A lone histidine sits in a loop at this binding site on a DUF1934 domain-containing protein from Bacillaceae, alongside strands that mix hydrophobic, aromatic and charged side chains. The binder is a nanobody (VHH). All structures and effects on binding described here come from a predictive model, not from experiments.

Target sequence: MAQPLKKSVHVRLKSTICHPNVEKETFDIETTGELTLKGNQSYLVYEEVQDEKIVRTTVKLGGKSALILRSGGVKMRLPFESGELQTGSYDTDYGTLMITTNTTHLHFEDGYFHVEYELLINDEVAGTYTLELIYTEAD

Starting nanobody: QLQLVESGGGLVQAGGSLRLSCTASGSTILMGWFRQGPGKEREFVAVIWTESGSTYYVDSVKGRFTISRDNAKNTLYLQMNSLKSEDTAVYYCAALGRGGPLQFYWGKGTRVTVSS

Numbering runs sequentially along each chain and follows no antibody scheme. Each trial makes substitutions in the baseline, the best nanobody so far, and is compared with it.

Trial 1 makes S54R in CDR2, and the modelled interface improves. Serine only grazes the target's E124, whereas arginine forms a salt bridge with it, probably helped by its longer reach. Binder L102 also gains contact with target I121. R54 joins the baseline.

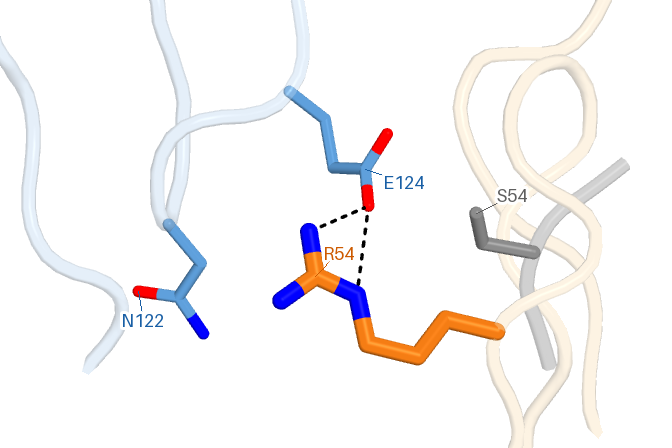
S54R beside target N122 and E124, with the old side chain in gray, the new one in orange and target residues in blue. Only one of the repeated predictions is pictured each time, with dashes for its possible hydrogen bonds; only those that persist from model to model count as bonds in the text.

In trial 2, G100Y in CDR3 is predicted to improve binding greatly. Glycine makes only glancing contacts, while tyrosine rests against L13, S15, F27 and L131 on the target's strands. The ring likely covers a largely hydrophobic patch that glycine leaves unfilled. Y100 is carried forward with R54.

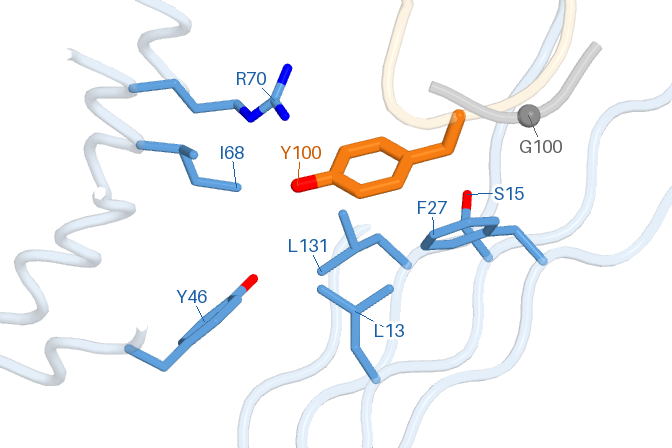
G100Y among target L13, S15, F27 and L131.

Trial 3, L102E in CDR3, scores far below the baseline. Leucine lies against target M76, Y90 and L119. Glutamate instead sits by target I17, H19 and Y129, and the nanobody shifts. Hydrogen bonds to target Y90 and Y129 apparently cannot replace the lost hydrophobic packing.

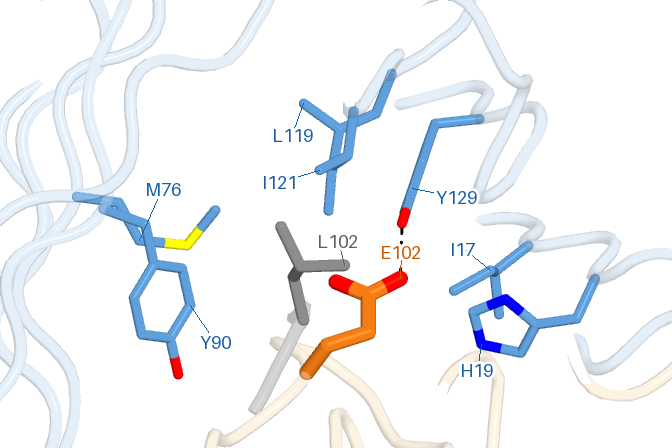
L102E with target I17, H19, M76, Y90, L119 and Y129.

With R54K in trial 4, predicted binding is essentially unchanged. Lysine, also long and positive, keeps the salt bridge to target E124. The baseline retains arginine.

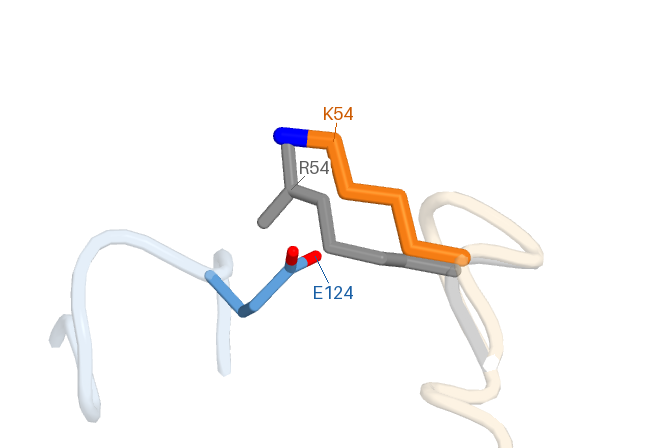
R54K next to target E124.

The calculation strongly disfavors L102R in trial 5. Arginine leaves the leucine's hydrophobic patch, hydrogen bonding to target H19 and pairing with target E25 as the nanobody changes position. Since both charges fare badly here, the patch seems to need a nonpolar partner.

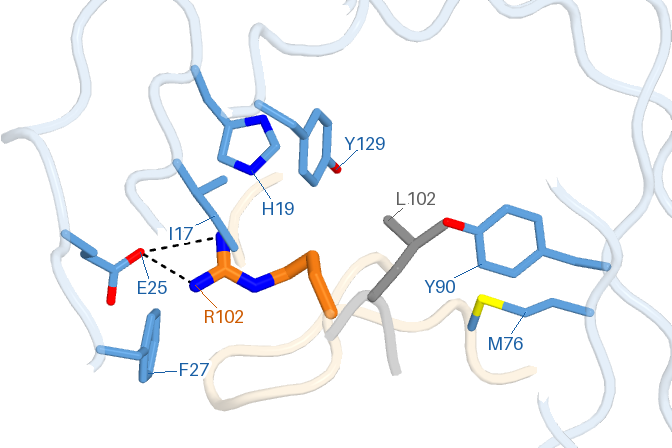
L102R with target H19, E25, M76 and Y90.

Trial 6 combines T28S in CDR1 with F104D in CDR3, and the modelled interface deteriorates. Neither residue at position 28 touches the target consistently. Phenylalanine at 104 lies on target Y90, T92 and L97, while aspartate only skims that area. Losing the ring is the likelier cause, despite a new salt bridge from binder R42 to target D93, but neither substitution is tested alone.

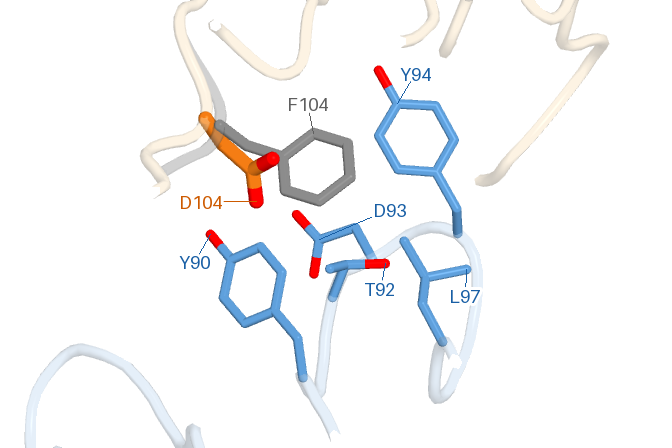
F104D near target Y90, T92, D93 and L97.

In trial 7, I29W in CDR1 and Q103S in CDR3 are together expected to hurt binding badly. Isoleucine touches target A126, and tryptophan spreads onto I17, G127 and Y129 as well. Serine 103 gains a hydrogen bond to target Q50. However, binder R98 loses its hold on target I17 and A126, and binder E51 its bond to target H19. The bulky ring may displace R98, though the two substitutions cannot be separated.

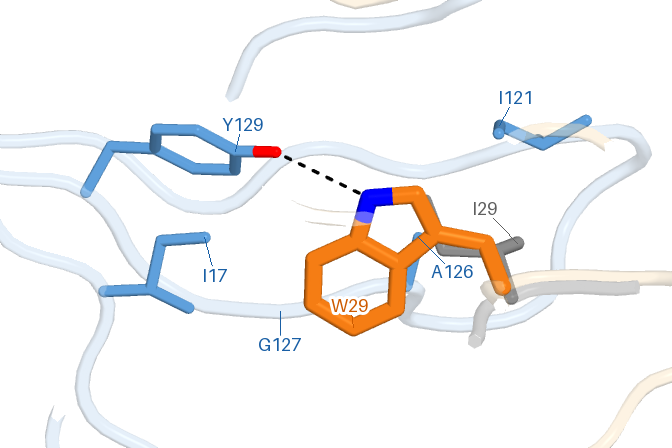
I29W with target I17, A126, G127 and Y129.

R54E, in trial 8, is predicted to impair binding. The salt bridge gives way to a negative charge close to target E124, and the two carboxylates presumably repel each other.

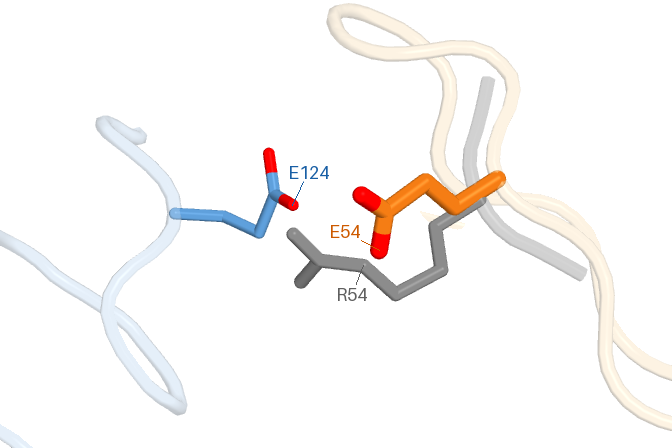
R54E next to target E124.

Trial 9 places R98I in CDR3, and the modelled interface deteriorates sharply. Arginine lies along target I17 and H19, hydrogen bonds to the backbone of target A126, and bonds through its own backbone to target Y129. Isoleucine keeps only the H19 contact, probably because it is shorter and has no side-chain donor.

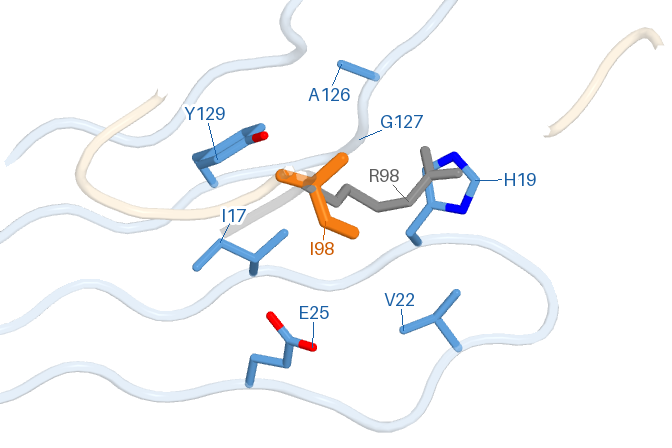
R98I among target I17, H19, A126 and Y129.

In trial 10, S27L in CDR1 scores far below the baseline. Serine just brushes target V22, while leucine settles against V22 and E25. These added contacts do not explain the result.

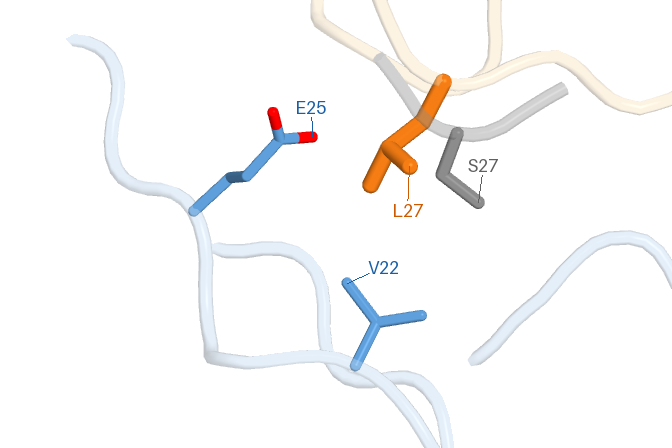
S27L beside target V22 and E25.

Trial 11, R54N, scores about level with the baseline, which stays as it is. Asparagine replaces the salt bridge with a hydrogen bond to target E124. This suggests that a good polar contact is enough, even without a positive charge.

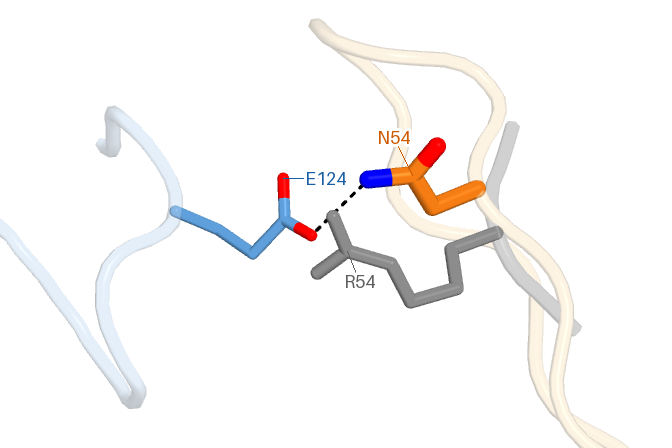
R54N next to target E124.

S52G in CDR2 is disfavored by the calculation in trial 12. Serine hydrogen bonds to target E124, whereas glycine has no lasting contact. The missing hydroxyl is a plausible cause, and glycine may also loosen the loop.

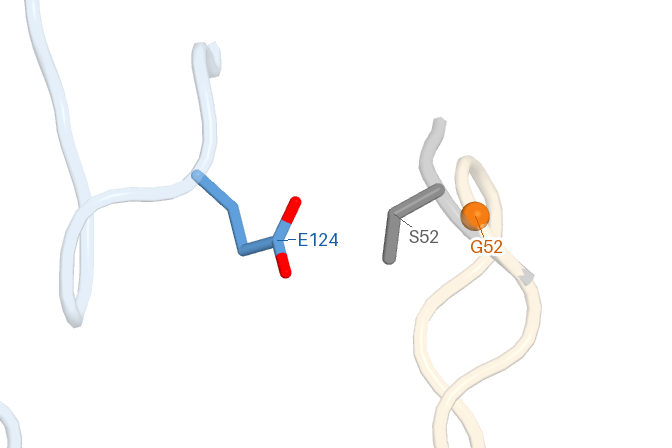
S52G near target E124.

Trial 13 introduces P101L in CDR3, which is expected to hurt binding. Proline touches target F27 and Q50, and leucine trades these for R70. Nearby, binder Y100 loses target S15 and binder F104 loses target L97, so the rigid proline may help position its neighbors.

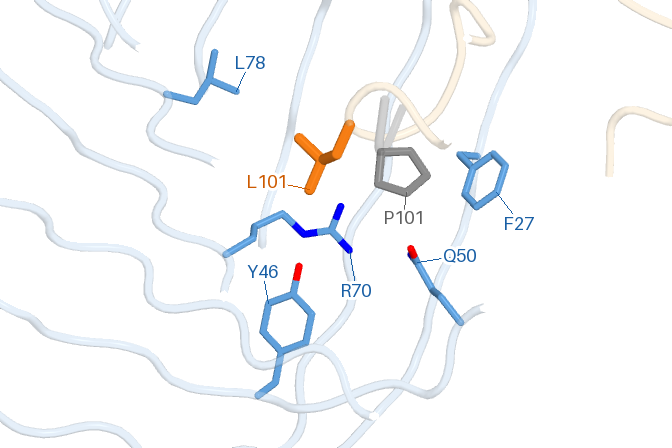
P101L with target F27, Q50 and R70.

In trial 14, S52R is predicted to impair binding. Arginine turns the hydrogen bond with target E124 into a salt bridge, while binder R42 loses contact with target Y94. The local contacts offer no clear reason, although a second arginine may be awkward where binder R54 already pairs with that glutamate.

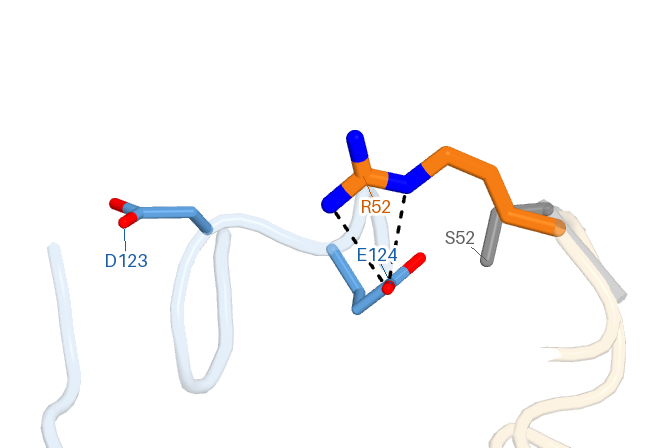
S52R beside target D123 and E124.

Trial 15 pairs S27G with R54M and is strongly disfavored by the calculation. Glycine gives up the light touch on target V22, and methionine hardly meets target E124, so the salt bridge disappears. Hydrogen bonds from binder E51 and R98 to target H19 and A126 also go, as does the contact between binder Y100 and target F27. Either substitution, or both, could be responsible.

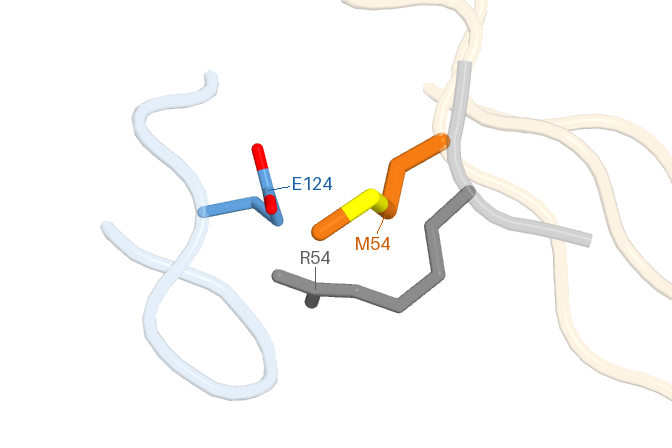
R54M next to target E124.

With Y100R in trial 16, the modelled interface deteriorates severely. Arginine still touches target F27 and forms a salt bridge with target E48, but it abandons L13, S15 and L131, and the nanobody moves. A flexible, charged chain seems a poor replacement for a ring on this patch.

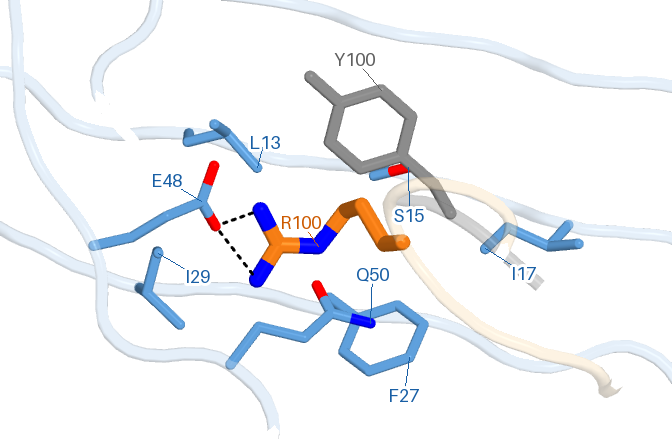
Y100R among target L13, S15, F27 and E48.

Trial 17, I29F, scores far below the baseline. Phenylalanine keeps the contact with target A126 and adds I121, while binder W49 loses target N122. Such modest changes hardly explain so large a drop, though both designs with an aromatic residue at 29 fare poorly, hinting at limited room.

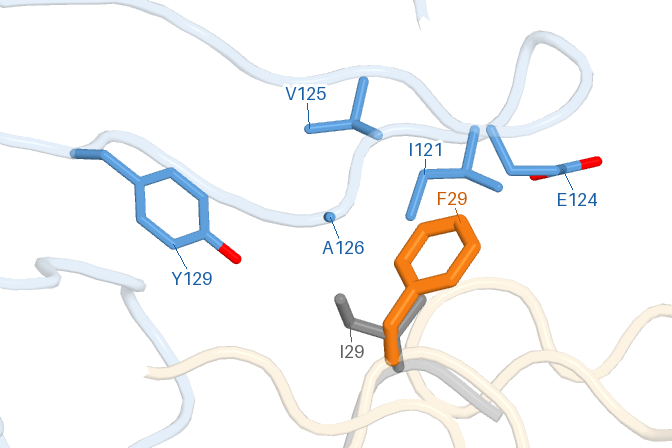
I29F near target I121 and A126.

Trial 18 combines T28S with G99A in CDR3, and the pair is favored by the calculation. Position 28 still makes no stable contact. Glycine 99 only grazes target I17 and E25, whereas alanine rests against E25. Elsewhere, binder L30 and F44 gain contact with target Y94, and binder F34 with target D93, while binder F104 loses target Y90 and L97. The added methyl may fill a small gap or steady the loop, but neither substitution can be credited alone. Both are kept.

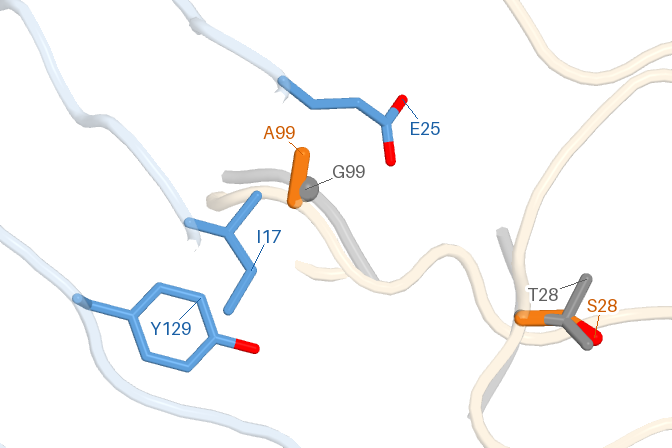
G99A and T28S, with target I17, E25 and Y129.

The best design overall carries T28S, S54R, G99A and Y100 from the G100Y substitution. It scores far above the starting nanobody, and its interface is predicted with confidence.

Final nanobody: QLQLVESGGGLVQAGGSLRLSCTASGSSILMGWFRQGPGKEREFVAVIWTESGRTYYVDSVKGRFTISRDNAKNTLYLQMNSLKSEDTAVYYCAALGRAYPLQFYWGKGTRVTVSS

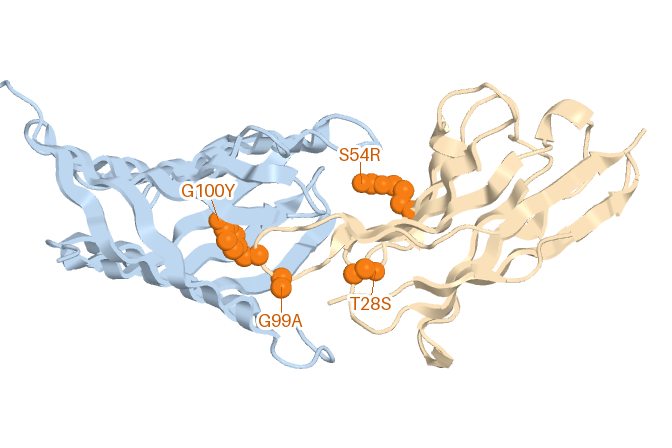
The whole final complex, with the target in pale blue, the binder in pale orange and side chains that differ from the start as orange spheres.

The predictions favor a binder whose CDR3 covers the target's hydrophobic strands. That means an aromatic ring at binder position 100 against target L13, F27 and L131, and leucine at 102 against target M76, Y90 and L119. Arginine at 98 supplies both packing and a bond to the target's backbone, and proline is preferred to leucine at 101. Alanine at 99 and phenylalanine at 104 have support only from paired substitutions.

At target E124, the calculation favors a small hydrogen-bonding serine at binder position 52 and a donor with enough reach at 54, where arginine, lysine and asparagine do about equally well. It disfavors an acid at 54, arginine at 52 or 100, either charge at 102, and added bulk at 27 or 29. Extra contacts and salt bridges are not expected to help when they come at the cost of the hydrophobic packing on the strands.